The target is a bacterial protein of the Helicase RecD/TraA family, and the stretch used here may be only one domain of it. Enzymes of this family use ATP to unwind DNA. The target sequence is: MNIDDILFKLSKSKFRSSFHLKQKDLDYIEKKGLKTIESHAYDFIRTRLAPENPLNDGKQTPTHGHPVFVSEHATATCCRECLYKWHHIRKNHELSEKEIDYVVKVIMTWIKNEMTKP

The site combines helix surface with a long loop. The helices supply positive charge (K24, K31, K32, R48), aromatic and greasy surface (Y28, F44, P67, F69), and the polar or acidic H40, D43 and T47. The loop runs from L55 to H66 and includes N56, K59, Q60, P62, T63 and G65. A binder therefore meets basic patches, greasy patches and exposed loop backbone side by side.

The binder is a small protein of 67 residues built from three helices. Structures and effects alike were computed from models of the interface; nothing here was measured in an experiment. The starting design, which serves as the first baseline, is: SKEELLKELDEFLKEFKKKAKNADMDEVVKLFKEEAKMEQRLKKAGLLSEKIEEKFAKAEQKVNKSN

Backbone model:
Amino acid sequence: MNIDDILFKLSKSKFRSSFHLKQKDLDYIEKKGLKTIESHAYDFIRTRLAPENPLNDGKQTPTHGHPVFVSEHATATCCRECLYKWHHIRKNHELSEKEIDYVVKVIMTWIKNEMTKP
Amino acid sequence: SKEELLKELDEFLKEFKKKAKNADMDEVVKLFKEEAKMEQRLKKAGLLSEKIEEKFAKAEQKVNKSN
């Protein structure tokens, strides 16, 4: 199942589809550029999601304060339980570089889609 | 020492919560990078416990309560 298919399924969830970038998120992305935002996503995912036993696993990533946080909730990449349920990435292992790349790509694809909405 | 690191943790969490209250997005990135460093130090020292994890979670939630 490709990223567009999973994003379509997420759009059918009332909870997941309720998350949107606000103007201050869009302004920040424009100021920093998408490559910088992607770098932030890698940093957050590597330290907060990728470990075998992440700090505060099962606890909520903040729902605002950075566009990546908003995207994580919208795409169900905010915790290992969500990652398992929606993306079928098992728990009980440190995420591989390939899995990290996938998660970051999902996050960034959602952000790009939000930036093109009227 | 372990005792010294736990004192540093308490000071770190106090500053984290204070800064998070009015953090812009650049500051949020810096705060979470600093948090990851502190977490790693605690893990290497064998001090990371469920109670300390809860303290980190509460501090992070201050970002949700900021503007």
């Amino acid at each position: 199942m490709n990223i567009d298919d999973i994003l379509f399924k997420l759009s059918k969830s009332k909870f997941r589809s309720s998350f949107h970038l606000k103007q201050k998120d869009l302004d920040y992305i424009e100021k920093k550029g998408l490559k910088t935002i992607e770098s932030h996503a890698y940093d957050f995912i590597r330290t907060r999601l990728a470990p075998e036993n992440p700090l505060n696993d099962g606890k909520q990533t903040p729902t605002h304060g950075h566009p990546v946080f908003v995207s994580e909730h919208a795409t169900a990449t905010c915790c290992r339980e969500c990652l398992y349920k929606w993306h079928h990435i098992r728990k009980n292992h440190e995420l591989s570089e390939k899995e990290i790349d996938y998660v970051v790509k999902v996050i960034m694809t959602w952000i790009k889609n939000e930036m093109t909405k009227p | 020492s372990k005792e010294e690191l736990l004192k540093e943790l308490d000071e770190f969490l106090k500053e984290f919560k204070k800064k998070a209250k009015n953090a812009d997005m650049d500051e949020v990135v810096k705060l979470f990078k600093e948090e990851a460093k502190m977490e790693q130090r605690l893990k290497k020292a064998g001090l990371l416990s469920e109670k300390i994890e809860e303290k980190f979670a509460k501090a992070e939630q201050k970002v949700n309560k900021s503007n």

It met the target mostly through its second and third helices. On helix 2, F32 sat among the target's F44, R48, P62 and F69, while D26 and E35 paired with the basic K32 and R48. On helix 3, E60 also reached R48, and N64 held the loop around T63.

The first mutant combined D26Y + E35Y + F56W. In the baseline, D26 on helix 2 hydrogen-bonded to the target's Y28 and formed a salt bridge with K32. E35, further along that helix, formed a salt bridge with R48, and F56 on helix 3 touched L55. The mutant was predicted to impair binding severely, and the baseline stayed as it was. The model could not place this binder reliably, so its new contacts can't be read. One likely factor is that two acidic residues facing basic ones were lost together, though the trial doesn't separate the changes.

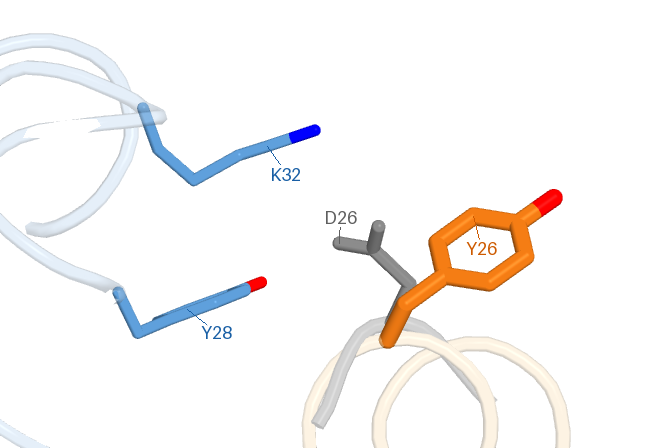
D26Y on the binder, laid onto the earlier design's pose, near target residues Y28 and K32; the old side chain is gray, the new one orange and the target blue. The close-ups each come from a single predicted structure, whose polar contacts are dashed; the discussion ignores those that don't recur across predictions.

Next came F32R + E54L + E60G. F32 occupied the greasy patch described above, E60 paired with the target's R48, and E54 on helix 3 had no steady contact. Predicted binding was far weaker, so the mutant was dropped. R32 still lay against F44, R48 and F69 and hydrogen-bonded to Q60, but it lost P62. G60 touched nothing, while E39 and E53 picked up new polar contacts with R48 and N56. A probable contributor is that R32 brought a positive charge close to the target's own R48.

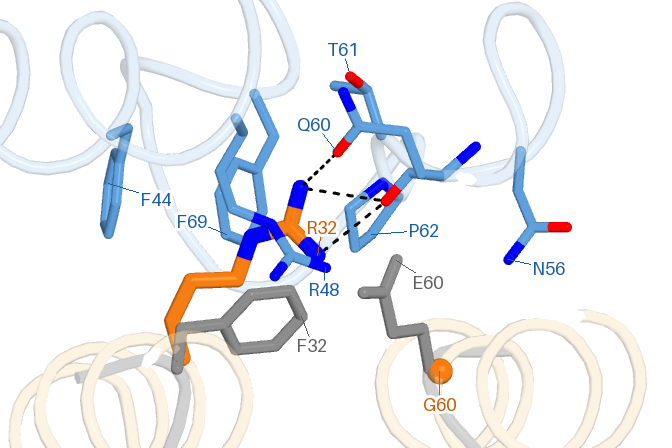
F32R and E60G on the binder, with target residues F44, R48, Q60, P62 and F69.

M25Y was tested alone. M25, near the start of helix 2, lay against the target's K24, D25, Y28, G65 and H66. Affinity was expected to remain about the same, and the change was not carried forward. Y25 kept all of those neighbors, added P67 and hydrogen-bonded to D25. The contacts don't explain why these additions brought no predicted gain.

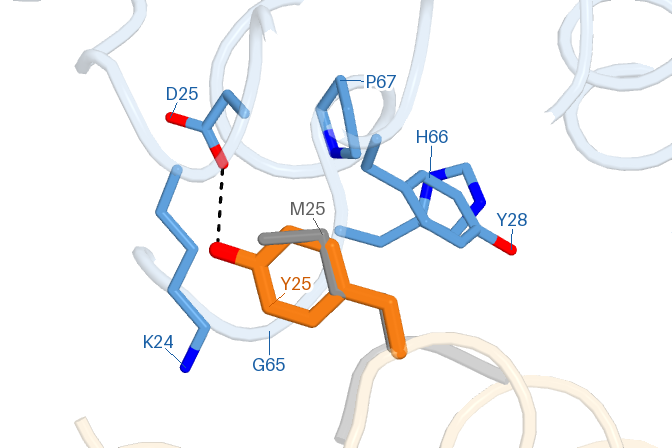
M25Y on the binder, beside target residues K24, D25, Y28, G65, H66 and P67.

The following mutant carried E39R + V63S + K65Q. E39 on helix 2 only grazed T47 and L55, V63 on helix 3 rested on P62, and K65 had no steady partner. Together the changes were expected to reduce affinity, and the baseline was kept. R39 made only a faint contact with L55, and S63 and Q65 made no lasting ones. The neighboring N64 also lost its hydrogen bonds to T63, though A57 gained a contact with L55. Small, polar serine probably could not replace valine's greasy contact with P62, but the loss can't be pinned on any one change.

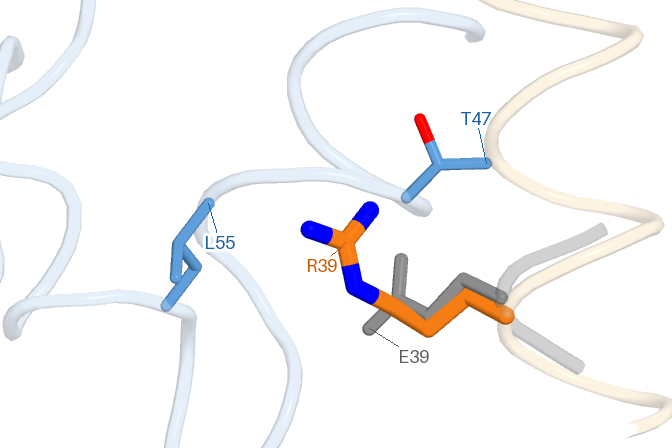
E39R on the binder, near target residues T47 and L55.

V63I then tested the same helix 3 position by itself, where V63 rested on the target's P62. Predicted binding was essentially unchanged, and the baseline stayed in place. I63 kept the contact with P62, which makes sense because isoleucine is only slightly larger than valine and just as greasy.

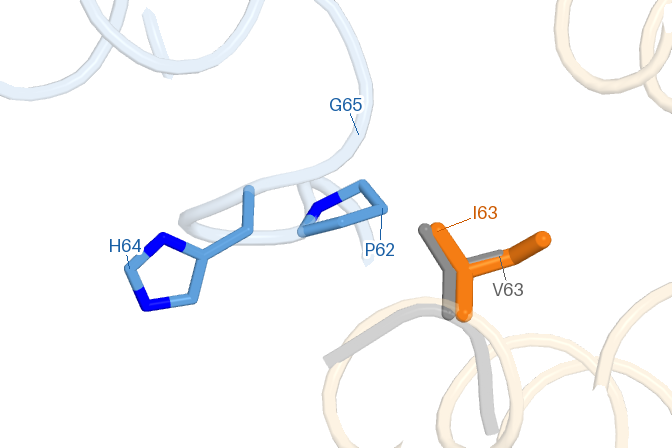
V63I on the binder, with target residues P62, H64 and G65.

D26E + Q61N + N64F came next. D26 held Y28 and K32 as before. Q61 hydrogen-bonded to the backbone of Q60, and N64 touched P62 and H64 while hydrogen-bonding to T63 and H64. The mutant was predicted to diminish binding and was not carried forward. E26 kept the salt bridge with K32, and N61 still hydrogen-bonded to Q60. F64 touched P62 and G65 but lost its hydrogen bonds to T63. Phenylalanine's side chain cannot form the hydrogen bonds that asparagine's can, which may have mattered, although three changes were made at once.

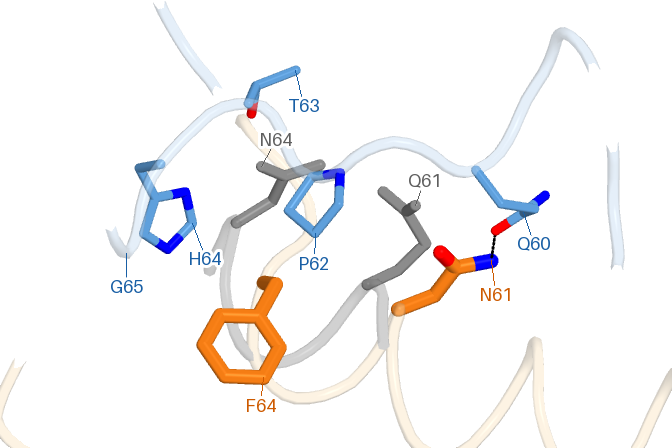
N64F and Q61N on the binder, around target residues Q60, P62, T63, H64 and G65.

E39Q was a single change at the helix 2 position where E39 only grazed the target's T47 and L55. It was predicted to improve binding, so Q39 became part of the new baseline. Q39 now lay firmly against L55. Glutamine is about the same size as glutamate but uncharged, and that probably suits a greasy leucine better.

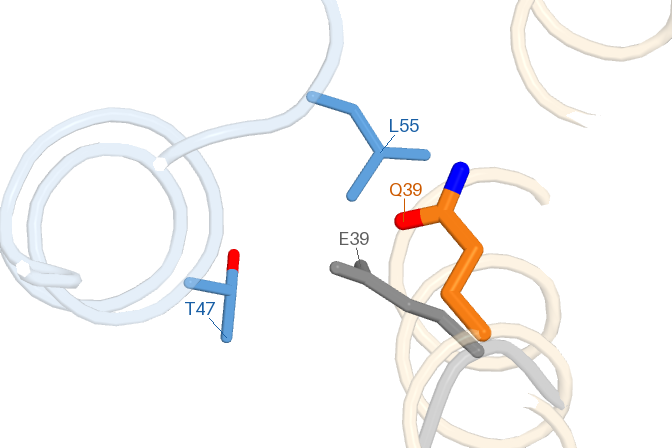
E39Q on the binder, next to target residues T47 and L55.

On that baseline, F32L + L48V + A57G were made together. F32 sat against the target's F44, R48, P62 and F69. L48, in the loop between helices 2 and 3, touched L55, and A57 on helix 3 touched Q60. Predicted binding was weaker, and the baseline was retained. L32 kept F44 and F69 but lost R48 and P62. V48 still met L55, while G57 had only a slight contact with N56. All three replacements are smaller than the originals, so a less well filled interface is a reasonable guess.

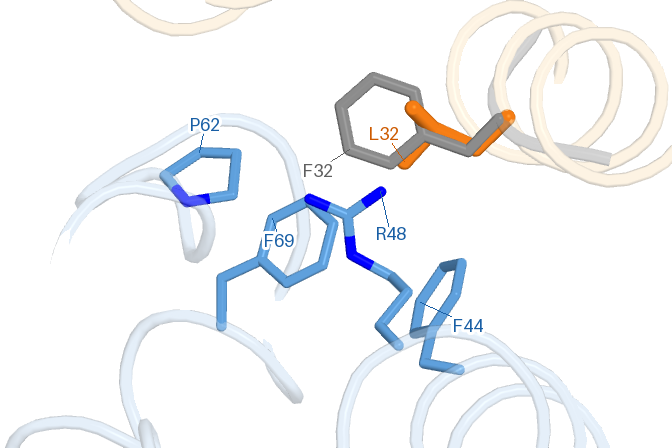
F32L on the binder, among target residues F44, R48, P62 and F69.

The next mutant joined D26E + L48R + E60Q. D26 bonded to Y28 and K32, the binder's L48 touched L55, and E60 formed its salt bridge with the target's R48. This combination was expected to reduce affinity, so none of it was kept. E26 retained its hydrogen bond to Y28 and its salt bridge with K32. The binder's new R48 stayed near L55 and hydrogen-bonded to the backbone of N53 and P54. Q60 kept only loose contacts. The missing salt bridge at position 60 is a likely part of the loss, because glutamine has no charge to offer an arginine.

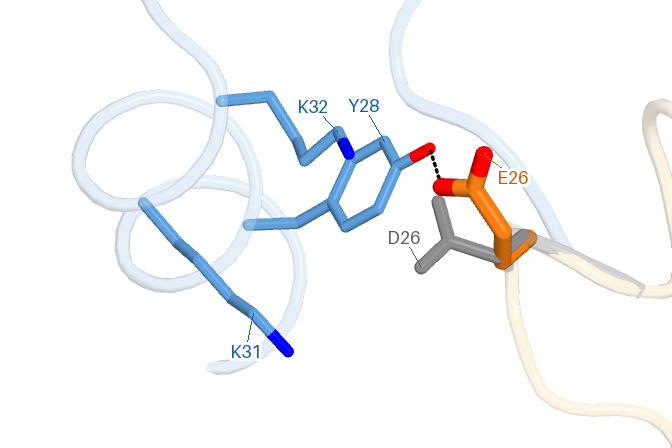
D26E on the binder, facing target residues Y28, K31 and K32.

A57L was then made alone. A57, on helix 3, touched the target's Q60. The predicted affinity barely moved, and the change was left out of the baseline. L57 reached N56 and K59 instead of Q60. The larger side chain seems to have traded one set of loop contacts for another.

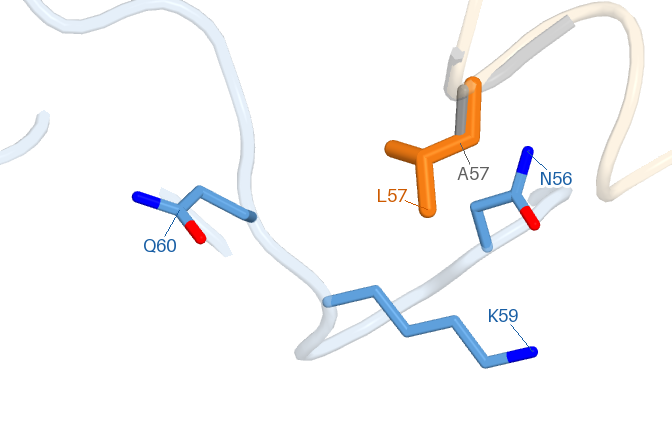
A57L on the binder, with target residues N56, K59 and Q60.

M25S + L48I + A57L followed. In the current baseline M25 lay against K24, D25 and Y28, L48 met L55, and A57 touched Q60. The mutant was predicted to boost binding, and all three changes entered the baseline. S25 kept Y28 and hydrogen-bonded to the backbone of G65. I48 still met L55, L57 touched N56, K59 and Q60, and V28 gained G65. Since A57L had made little difference alone, the gain may come from M25S, L48I or the combination; the new hydrogen bond is one plausible source.

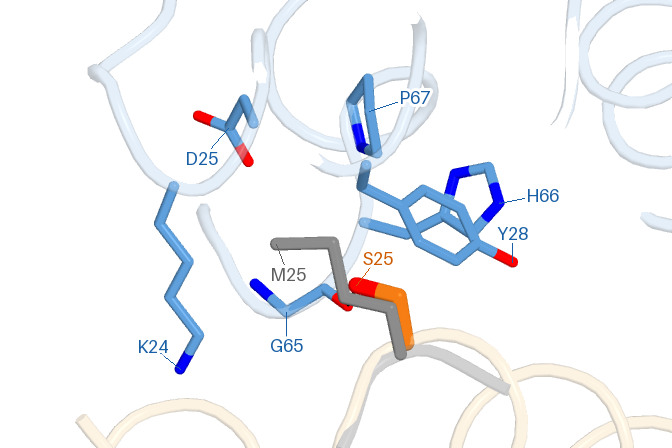
M25S on the binder, near target residues K24, D25, Y28, G65, H66 and P67.

Q40E changed a helix 2 residue that had no steady contact with the target. Predicted binding stayed level, and the baseline did not change. E40 made no lasting contact either, though I48 lost its touch on L55. A side chain that meets nothing before or after the change would be expected to matter little.

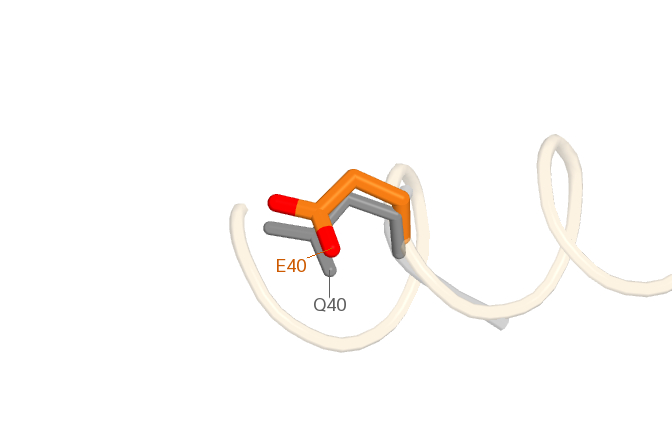
Q40E on the binder, with no target residue close enough to be drawn.

Another mutant combined E11V + E27M + N64D. E11 on helix 1 and E27 on helix 2 had no steady contacts. N64 touched P62 and hydrogen-bonded to both the side chain and the backbone of T63. The effect on affinity was expected to be negligible, and the baseline stood. V11 and M27 remained without partners. D64 kept P62 and hydrogen-bonded to the backbone of T63 and H64, so this similar-sized polar residue could still hold the loop.

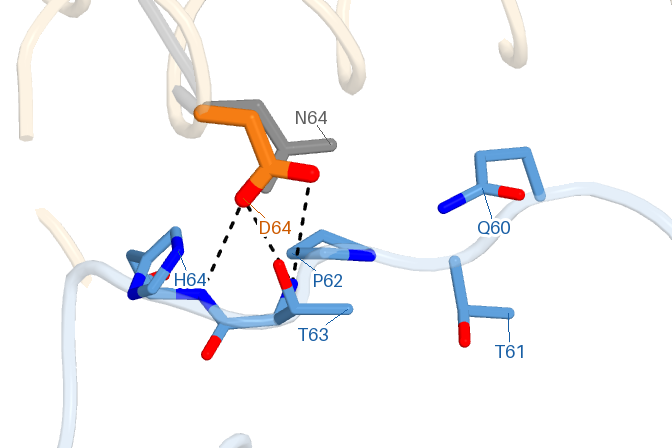
N64D on the binder, along target residues Q60, T61, P62, T63 and H64.

N64D appeared again in E3K + I52V + N64D. E3 on helix 1 and I52 on helix 3 had no steady contact, while N64 held P62 and T63. Binding was predicted to be about as strong as before, and nothing was carried forward. K3 and V52 still met nothing, and D64 made the same loop contacts as in the previous mutant. F56 gained L55 while V28 lost G65, a mixed exchange in keeping with the flat result.

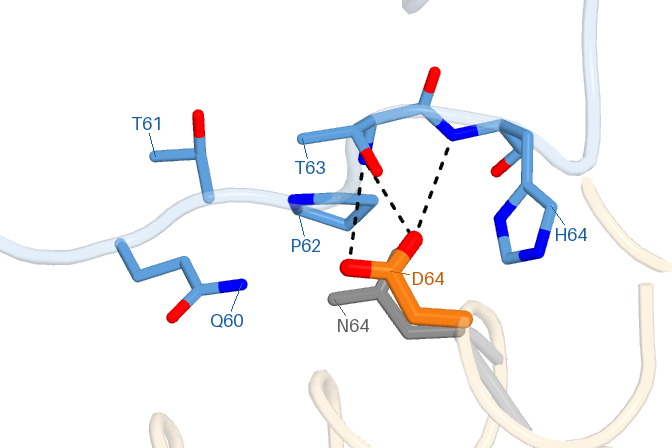
N64D on the binder, made with E3K and I52V, beside target residues Q60, T61, P62, T63 and H64.

In S25F + D26N + E60D, the starting contacts were S25's touch on Y28 and hydrogen bond to the backbone of G65, D26's bonds to Y28 and K32, and E60's salt bridge with R48. The mutant was predicted to diminish binding greatly, and the baseline was kept. F25 spread over Y28, G65, H66 and P67 but lost the hydrogen bond. N26 still bonded to Y28 but not to K32, whereas D60 kept its salt bridge. Elsewhere, V28, L57 and N64 each lost a contact, while K33, F56 and K65 gained some. Neutral asparagine cannot pair with a lysine's charge, which probably contributed.

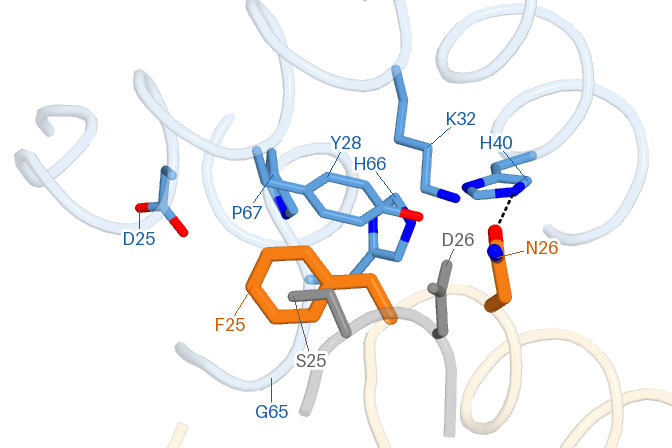
S25F and D26N on the binder, with target residues Y28, K32, G65, H66 and P67.

A36N + K65R + N67S touched the edges of the interface. A36 on helix 2 met T47, K65 on helix 3 brushed H64, and N67 at the chain's end lay loosely near K24, H64 and G65. Predicted binding held steady, and the baseline went on unaltered. N36 kept T47, while R65 and S67 had no lasting contact, and I48 lost L55. The contacts given up at positions 65 and 67 were faint to begin with, which may be why so little changed.

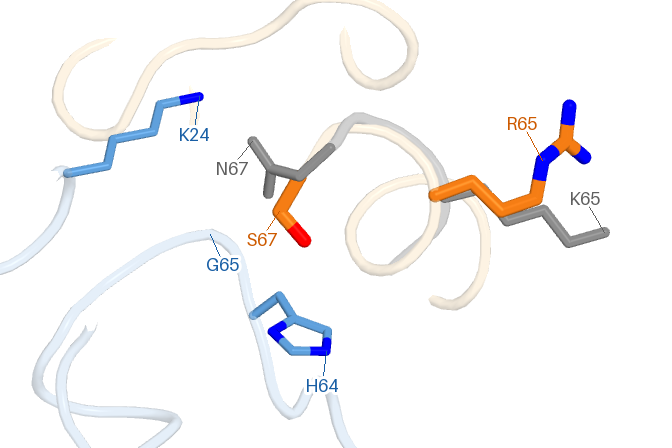
N67S and K65R on the binder, near target residues K24, H64 and G65.

E53I + E54R + L57M altered helix 3. E53 touched L55 and hydrogen-bonded to N56 through both its side chain and its backbone. E54 only skimmed N56, and L57 lay against N56, K59 and Q60. The set was predicted to impair binding and was discarded. I53 kept L55 and touched N56 but lost the hydrogen bonds, R54 found no steady partner, and M57 kept only N56. Isoleucine's side chain cannot hydrogen-bond as glutamate's can, one possible reason among the combined changes.

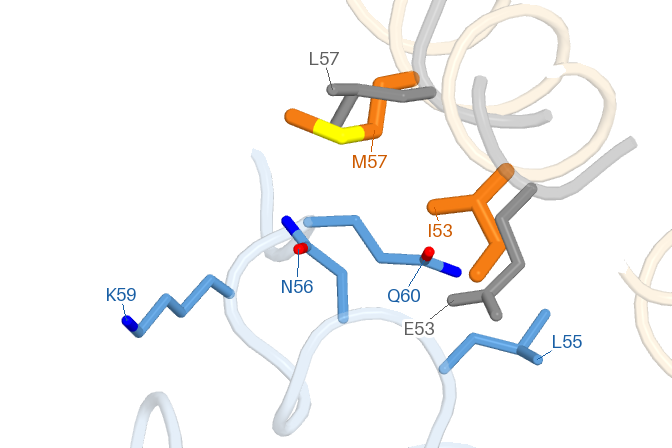
E53I and L57M on the binder, around target residues L55, N56, K59 and Q60.

S25M + Q40K + N64D returned to familiar positions. S25 touched Y28 and hydrogen-bonded to the backbone of G65, Q40 had no steady contact, and N64 held P62 and T63. No real shift in affinity was expected, and the baseline remained. M25 lay against K24, D25, Y28 and G65, K40 met nothing, and D64 again bonded to the loop backbone. V28 lost G65. Methionine's broader contact may have made up for the lost serine hydrogen bond.

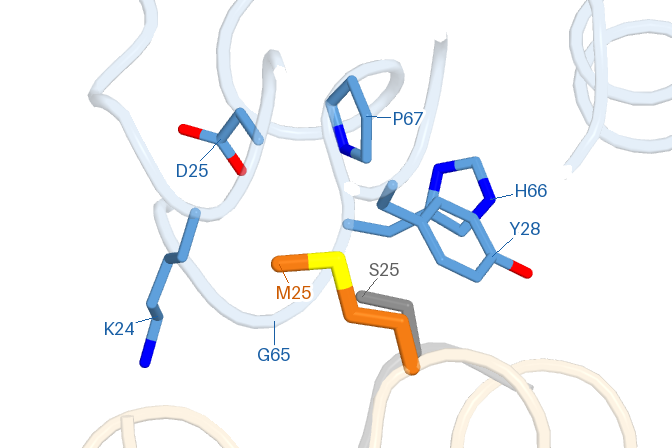
S25M on the binder, beside target residues K24, D25, Y28, G65, H66 and P67.

S25L + V29F + F32Q brought together three helix 2 positions. S25 held Y28 and G65, V29 touched H40, and F32 sat among F44, R48, P62 and F69. Predicted binding was much weaker, and the baseline was left alone. L25 touched K24, Y28, G65 and H66, and F29 reached H40, D43 and F44. Q32 kept F44 and F69 and hydrogen-bonded to R48, but lost P62. Contacts made by V28, E53 and L57 also fell away, though F56 gained L55. Placing a polar glutamine in a largely greasy patch is a likely part of the problem.

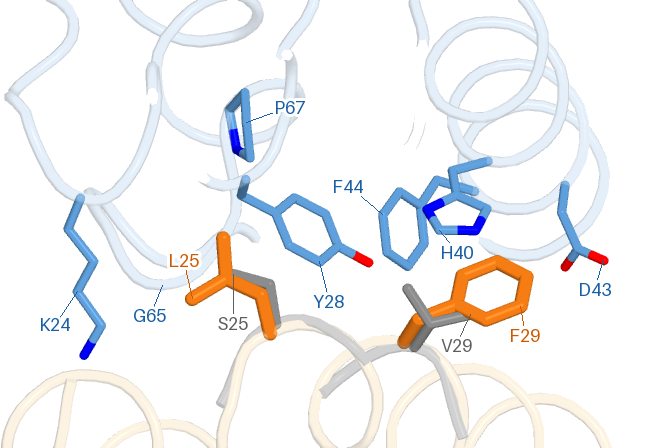
S25L and V29F on the binder, with target residues K24, Y28, H40, D43, F44 and G65.

The best design overall is the baseline formed by E39Q and then M25S + L48I + A57L. It is predicted to bind more strongly than the starting design, and its sequence is: SKEELLKELDEFLKEFKKKAKNADSDEVVKLFKEEAKMQQRLKKAGLISEKIEEKFLKAEQKVNKSN

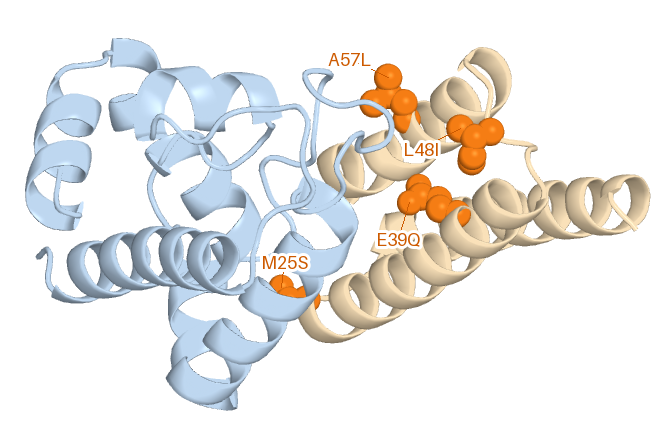
The whole final complex, with the target pale blue, the binder pale orange, and the side chains that differ from the start shown as orange spheres.

What does this target want from a binder? The predictions favor a greasy aromatic at position 32, set against F44, P62 and F69. Arginine, leucine and glutamine there all appeared in weaker mutants, though always with other changes. Around it, the target's basic residues call for acidic partners: D26 for K32, and E35 and E60 for R48. Losing these charges coincided with weaker predicted binding, again never in isolation. Charge alone isn't enough, since mutants with D26E or E60D kept the salt bridge and still fared worse.

The loop wants a mixture. L55 favors uncharged contact, and the clearest evidence is E39Q, which helped on its own; isoleucine at 48 belongs to the best design as well. Position 64 does well with a small polar residue that can hydrogen-bond around T63. Aspartate was tolerated there repeatedly, while phenylalanine appeared in a weaker mutant. Position 63 accepts valine or isoleucine against P62, and E53 is best left able to hydrogen-bond to N56. Leucine at 57 is acceptable, but its own benefit is unproven.

Position 25 is more forgiving: serine, methionine and tyrosine all looked workable, while phenylalanine and leucine appeared only in much weaker combinations. Positions with little or no contact, such as 40, offered little to gain. The main things to avoid are positive charge beside R48, polar replacements in the greasy patch, and trading away salt bridges or loop hydrogen bonds for bulk alone.